# A nanobody against a Butyricimonas DUF1573 domain-containing protein

Target sequence: MKLSISYIIILMQCYFLCSCDYIQKKQITTNSQESIPISNLKWKNKIYDFQKVRQDTIITARYTFYNTGDKDLIIQYVNPDCNCTTYQLSKKMIPVNDSAYIELSLNTKNKIGKQHLYTTIKANTKAQMYKLILKGYVEHH

Starting nanobody (VHH): QVQLQESGGGLVQAGGSLRLSCAASGSNFSTALMGWYRQAPGKQREFVAISFGRKLDYAGSVKGRFTISRDNAKNTVYLQMNSLEPEDTAVYYCNVLRRASEYWGQGTQVTVSA

Folding the sequences together gives this model.
């Protein structure tokens, strides 16, 4: 009795296709409709002005915020507009009535003159997106 | 709608004191974020003080001189301003945030003469 290689290949592809459909369905479901409950955020400050510094100074700026909603506040991402800025986030999930901060660090090694840098924040709030501003002047070393 | 009324501003000599009040009309604000911001001519509005839950927070430039407090029975937040400096001259705004709604007062002028 000869089993056709064509039937074996078809059965294996059906198995593979079913697995792909399951994975795709799970991925689509996760991406399309699962929403995080909406909370609310109050920034203490969105602008940090370091005034004037000499080149090669590391600027550290803290942006404090409060969960003023009735759900957990979730910082979904933090995106500085250049590689010269790094960040630390004190908490990713902020309980109701609590506070947190984002700390930006700017390396001025390759910076001269007026600076006006943005960092984008996404959170589970009605506004969703926020811009933090880091500004000042870098003097020649 | 919620209305905020600031009072207690005015003209004072350097070294003097003022007490700002902000009364919120409407329902209970005991769980609200209440605070003070200020704006000097030609500058952006800046943070002064916040009261939220058990947290009190102050701008570095006013810490030790200004004290925020609140009377929840009166829906009122206060800013005690001591050792005033000419640099404190600004319009002071009351800010209240409750249940995702943000409210601002119309502002009260504080002028500190040298």
């Amino acid at each position: 009795m000869k089993l056709s290689i064509s039937y074996i290949i078809i059965l294996m592809q059906c198995y593979f296709l079913c697995s792909c459909d399951y994975i795709q369905k799970k991925q689509i479901t996760t991406n399309s409709q699962e929403s995080i409950p909406i909370s609310n955020l109050k920034w203490k400050n969105k602008i940090y002005d370091f005034q004037k510094v000499r080149q090669d100074t590391i600027i550290t700026a803290r942006y404090t915020f409060y969960n003023t909603g009735d759900k957990d506040l979730i910082i979904q991402y933090v995106n500085p507009d250049c590689n010269c800025t790094t960040y630390q986030l004190s908490k990713k999930m902020i309980p109701v009535n609590d506070s947190a901060y984002i700390e930006l660090s700017l390396n001025t090694k390759n910076k001269i003159g007026k600076q006006h840098l943005y960092t984008t924040i996404k959170a589970n709030t009605k506004a969703q997106m926020y811009k933090l501003i880091l500004k000042g002047y870098v003097e020649h070393h | 709608q919620v209305q905020l009324q600031e009072s207690g501003g005015g003209l004072v000599q350097a070294g003097g004191s003022l007490r700002l009040s902000c009364a919120a009309s409407g329902s209970n604000f005991s769980t609200a974020l209440m605070g003070w911001y200020r704006q000097a001519p030609g500058k952006q509005r800046e943070f002064v003080a916040i009261s939220f839950g058990r947290k009190l927070d102050y701008a570095g430039s006013v810490k030790g001189r200004f004290t925020i407090s609140r009377d929840n029975a009166k829906n009122t937040v206060y800013l005690q301003m001591n050792s005033l400096e000419p640099e404190d001259t600004a319009v002071y705004y009351c800010n209240v945030l409750r249940r995702a709604s943000e409210y601002w007062g119309q502002g009260t002028q504080v002028t500190v003469s040298a």

The site on the target consists mostly of strands, which present Lys42, Tyr66, Asn67, Asn97, Asp98 and Ser99, while loops add Asn40, Lys44 and Thr68. The binder meets it with all three CDR loops and part of its framework. Both chains are numbered sequentially, without an antibody numbering scheme.

Nothing here is measured: every structure and outcome is a computed prediction. Each mutant carries one swap in the parent sequence, meaning the best design up to that point.

## CDR3 and its neighbours on the target

Binder Arg99 has no steady contact with the target. Could Arg99Gly cost the binder some of its grip?

Prediction: No, the modelled grip stays about as before, and the parent sequence keeps arginine. The Gly99 backbone forms a hydrogen bond to target Asn40, while binder Ala100 stops resting against that residue. The two changes may offset each other.

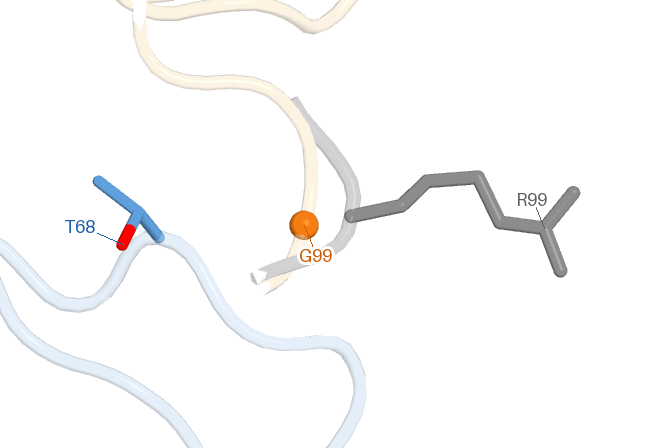
Arg99Gly is shown with target Thr68, with the old side chain in gray, the new residue in orange and the target in blue. Each close-up shows one of several predicted models, with close polar atoms joined by dashes; the text counts only contacts that most of the models share.

Binder Ala100 rests against target Asn40. Is the Ala100Leu mutant expected to keep, gain or lose binding?

Prediction: It is likely to lose binding, so alanine stays. The mutant cannot be placed reliably on the target, which leaves its contacts unknown. Leucine may be too bulky for this spot.

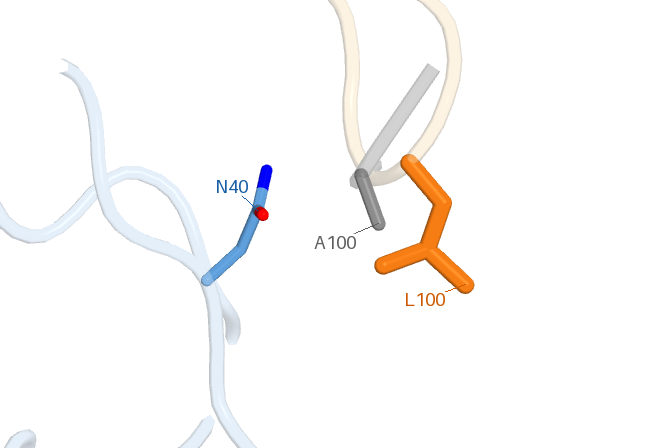
Ala100Leu is shown with target Asn40.

Binder Asn95 forms a hydrogen bond to target Lys42. How would binding shift if the binder took on Asn95Asp?

Prediction: It would probably strengthen, and the swap enters the parent sequence. Asp95 forms a salt bridge with the same lysine. Aspartate has nearly the shape of asparagine, so it probably adds charge attraction while preserving the fit.

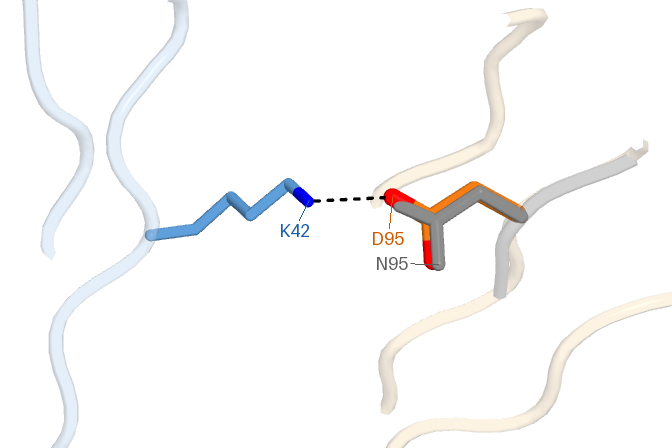
Asn95Asp is shown with target Lys42.

## CDR2 and CDR1 around target Tyr66

In the current parent sequence, Lys55 of CDR2 lies against target Ser99. Is Lys55Ile a gain, a loss or neutral for binding?

Prediction: A computed gain, and it is carried forward. Ile55 contacts target Tyr66 and Asp98. A compact hydrophobic side chain plausibly suits the tyrosine ring better than a flexible, charged lysine does.

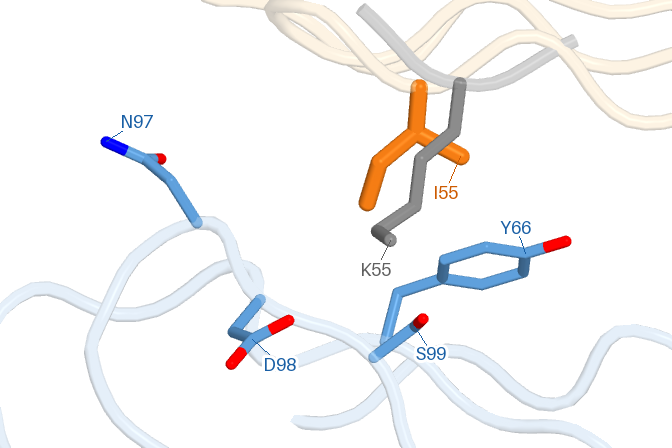
Lys55Ile is shown with target Tyr66, Asn97, Asp98 and Ser99.

Binder Leu33, in CDR1, nestles among target Lys42, Tyr66 and Thr68. Could Leu33Thr loosen the binder's hold?

Prediction: Yes, the modelled hold loosens greatly, and leucine stays. No dependable bound arrangement emerges. Threonine is shorter and more polar, and probably cannot cover the nonpolar surface that these target residues offer together.

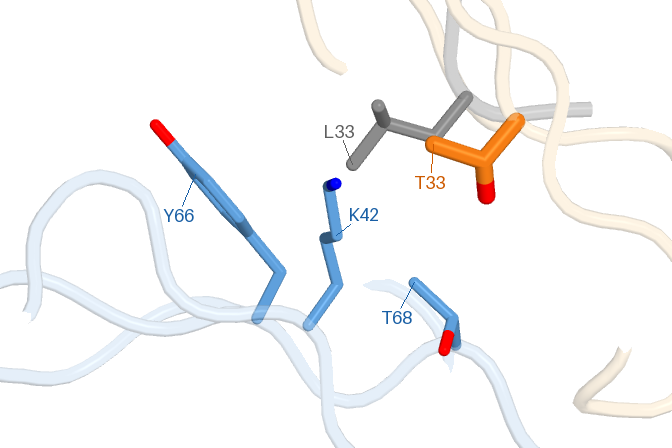
Leu33Thr is shown with target Lys42, Tyr66 and Thr68.

Binder Ile55 touches target Tyr66 and Asp98. Should we expect the Ile55Leu mutant to keep, gain or lose binding?

Prediction: It is likely to lose a great deal, so isoleucine remains. Leu55 still touches target Asp98 but no longer meets Tyr66. The two side chains are isomers, which suggests that the position of the branch matters. Of lysine, isoleucine and leucine, only the favored isoleucine contacts the tyrosine.

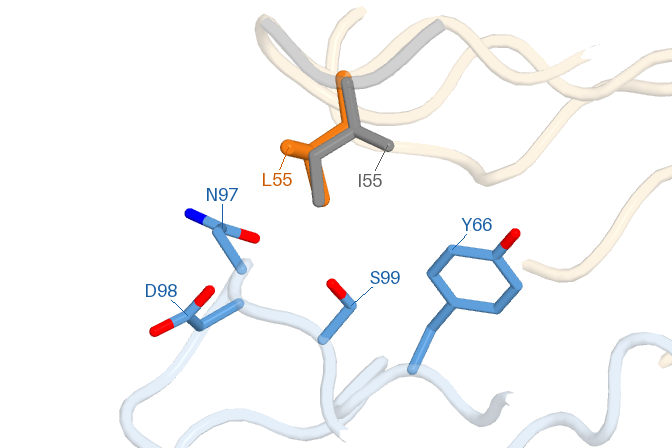
Ile55Leu is shown with target Tyr66, Asn97, Asp98 and Ser99.

## The charge pair at target Lys42

Binder Asp95 forms a salt bridge with target Lys42. How would binding respond to Asp95Glu?

Prediction: It would likely weaken sharply, and aspartate is retained. The mutant's position on the target is uncertain. Because the charge is unchanged, the likely difficulty is glutamate's extra methylene, which may carry the acid beyond where aspartate and asparagine fit.

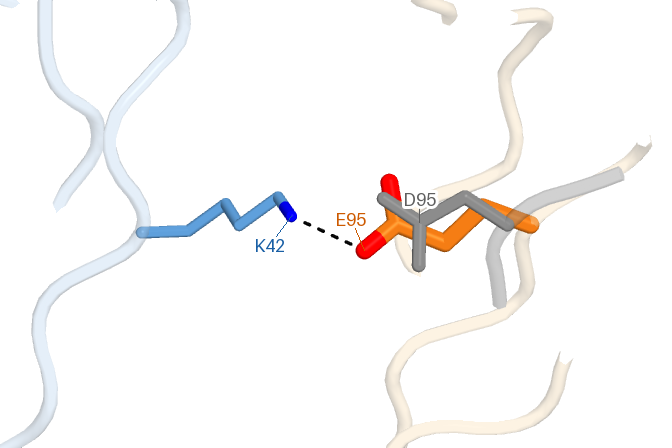
Asp95Glu is shown with target Lys42.

## The packing surface at target Tyr66 and Thr68

Binder Phe52, in CDR2, spreads across target Tyr66, Asn67, Thr68 and Asn97. Which label fits Phe52Ile: gain, loss or neutral?

Prediction: A large loss of predicted binding, so phenylalanine stays. No trustworthy complex is obtained. Isoleucine is also hydrophobic, but it probably cannot replace a broad, flat ring over this patch.

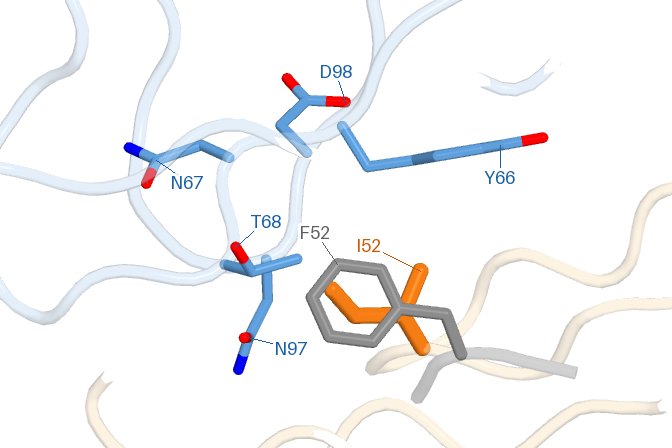
Phe52Ile is shown with target Tyr66, Asn67, Thr68, Asn97 and Asp98.

Binder Ile50, also in CDR2, leans on target Tyr66. Could Ile50Ser cost the binder some grip?

Prediction: Yes, the computed grip is far looser, and the swap is dropped. Where this mutant would sit is unclear. A small, polar serine would presumably remove hydrophobic cover from the tyrosine.

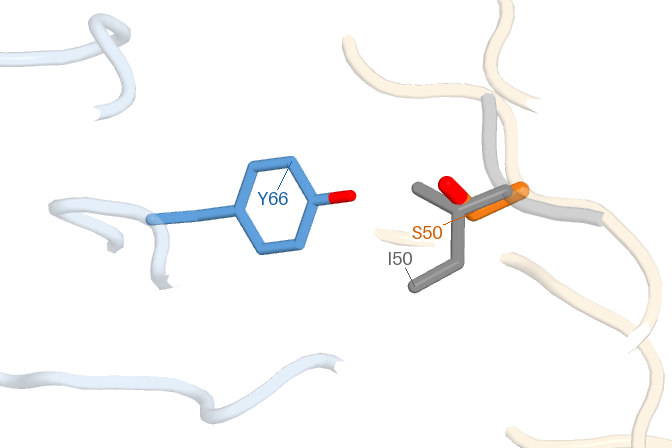
Ile50Ser is shown with target Tyr66, with the mutant laid onto the pose of the parent sequence.

Binder Leu33 contacts target Lys42, Tyr66 and Thr68. Is the Leu33Ile mutant expected to keep, gain or lose binding?

Prediction: It is likely to lose heavily, and leucine is kept. The mutant finds no reliable placement. Isoleucine matches leucine in size and hydrophobicity but, like threonine, branches next to the backbone. This position therefore seems to need leucine's particular shape.

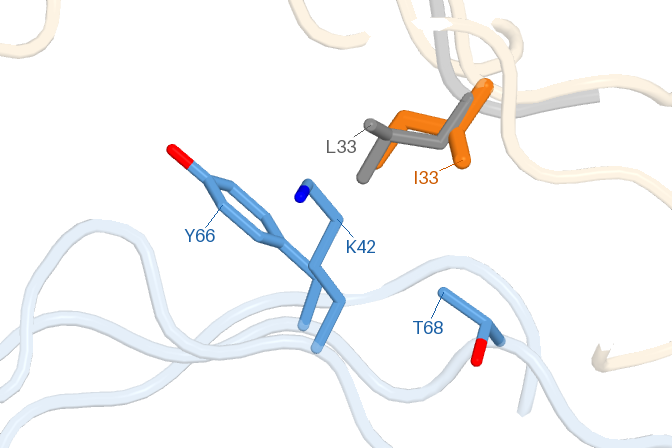
Leu33Ile is shown with target Lys42, Tyr66 and Thr68.

Binder Leu97, in CDR3, sits against target Lys42 and Thr68. How would binding shift with Leu97Val?

Prediction: It would probably strengthen, and valine joins the parent sequence. Val97 touches the same target residues, so the contacts do not explain the gain. A shorter, less flexible side chain may simply settle in more easily.

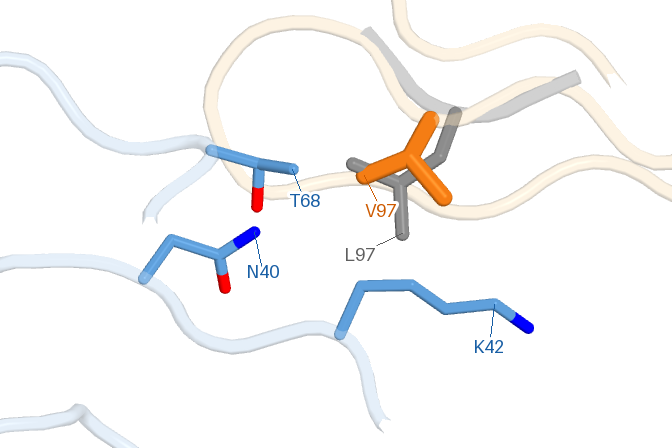
Leu97Val is shown with target Asn40, Lys42 and Thr68.

The ring of binder Phe52 covers target Tyr66, Asn67, Thr68 and Asn97. Would you label Phe52Glu a gain, a loss or neutral?

Prediction: A large computed loss, leaving the parent sequence unchanged. The bound arrangement is too uncertain to read. A negative charge near target Asp98 might be unfavorable, but uncharged isoleucine also fares badly, so the missing ring is the simpler explanation.

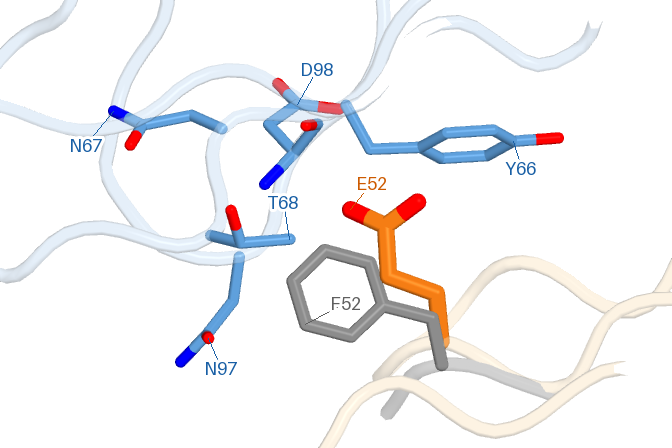
Phe52Glu is laid onto the pose of the parent sequence, beside target Tyr66, Asn67, Thr68, Asn97 and Asp98.

In CDR1, binder Leu33 spans target Lys42, Tyr66 and Thr68. Could Leu33Pro weaken the binder's hold?

Prediction: Yes, the modelled hold is much weaker, and leucine remains. Pro33 touches only target Thr68, and binder Tyr37 loses its hydrogen bond to the backbone of target Lys44. Binder Phe47 and Asp57 gain packing against target Tyr66, as does binder Val97 against target Asn40, apparently without compensating. Proline probably lacks leucine's reach and may also distort the backbone.

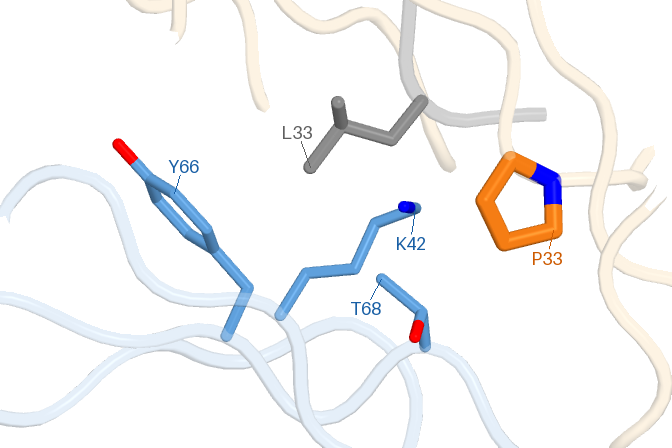
Leu33Pro is shown with target Lys42, Tyr66 and Thr68.

## CDR3 beside target Asn40 and Thr68

Binder Ala100 now only grazes target Asn40. Should the Ala100His mutant keep, gain or lose binding?

Prediction: It is likely to lose binding, so alanine stays. His100 reaches target Ile38 and Ser39, but these new contacts do not account for a loss. Since leucine is also worse here, the position appears to prefer a small residue.

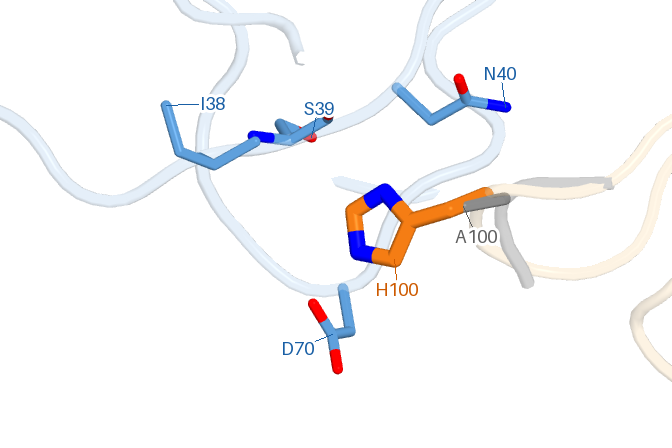
Ala100His is shown with target Ile38, Ser39, Asn40 and Asp70.

Binder Arg99 now brushes lightly against target Asn40 and Thr68. How would binding shift if the current parent sequence took on Arg99Gly?

Prediction: It would probably strengthen, and the swap is kept. The Gly99 backbone hydrogen-bonds to target Thr68, including to its backbone. Glycine's flexibility may let the loop approach closely enough for this pairing. The same swap is about neutral in the starting design, so its benefit seems to depend on the swaps adopted in between, though none is isolated as the cause.

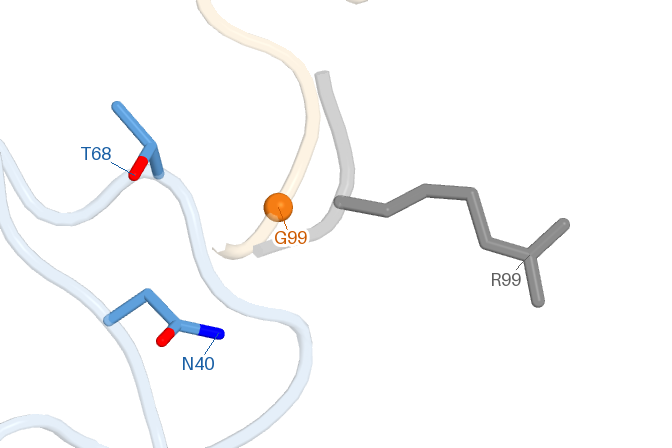
Arg99Gly is shown with target Asn40 and Thr68.

## The whole interface

The best design is Lys55Ile + Asn95Asp + Leu97Val + Arg99Gly. It is predicted to bind far better than the starting nanobody, and its interface is modelled with confidence.

Final sequence: QVQLQESGGGLVQAGGSLRLSCAASGSNFSTALMGWYRQAPGKQREFVAISFGRILDYAGSVKGRFTISRDNAKNTVYLQMNSLEPEDTAVYYCDVVRGASEYWGQGTQVTVSA

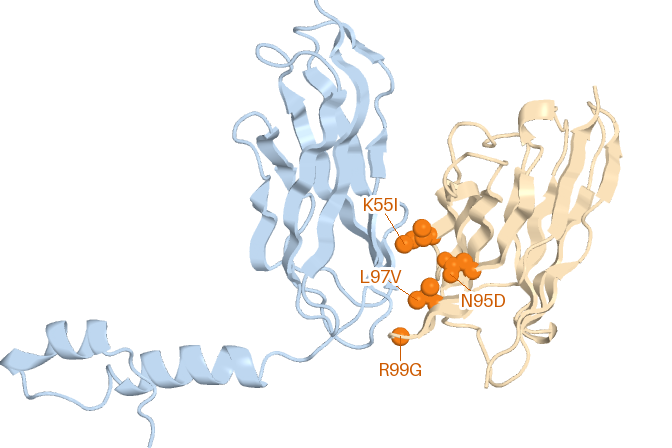
The final complex is shown with the target in pale blue, the binder in pale orange and the side chains that differ from the start as orange spheres.

## What this target wants from a binder

The predictions favor closely fitted hydrophobic side chains around target Tyr66 and Thr68. On the binder, that means leucine at 33, isoleucine at 50 and 55, the phenylalanine ring at 52 and valine at 97. The preferred branching is local: leucine beats isoleucine at 33, and the reverse holds at 55.

They also favor a short acid, binder Asp95, facing target Lys42. Binder Glu102 pairs with the same lysine, binder Asp57 pairs with target Lys44, and framework Tyr37 and Phe47 lie against these lysines, although no swap tests those positions. In CDR3, small residues are preferred at 99 and 100, with glycine at 99 offering backbone hydrogen bonds to target Thr68 once the other swaps are present.

The predictions argue against lengthening the acid at 95, removing the ring at 52, putting a small polar residue at 33 or 50, placing proline at 33, or adding bulk at 100.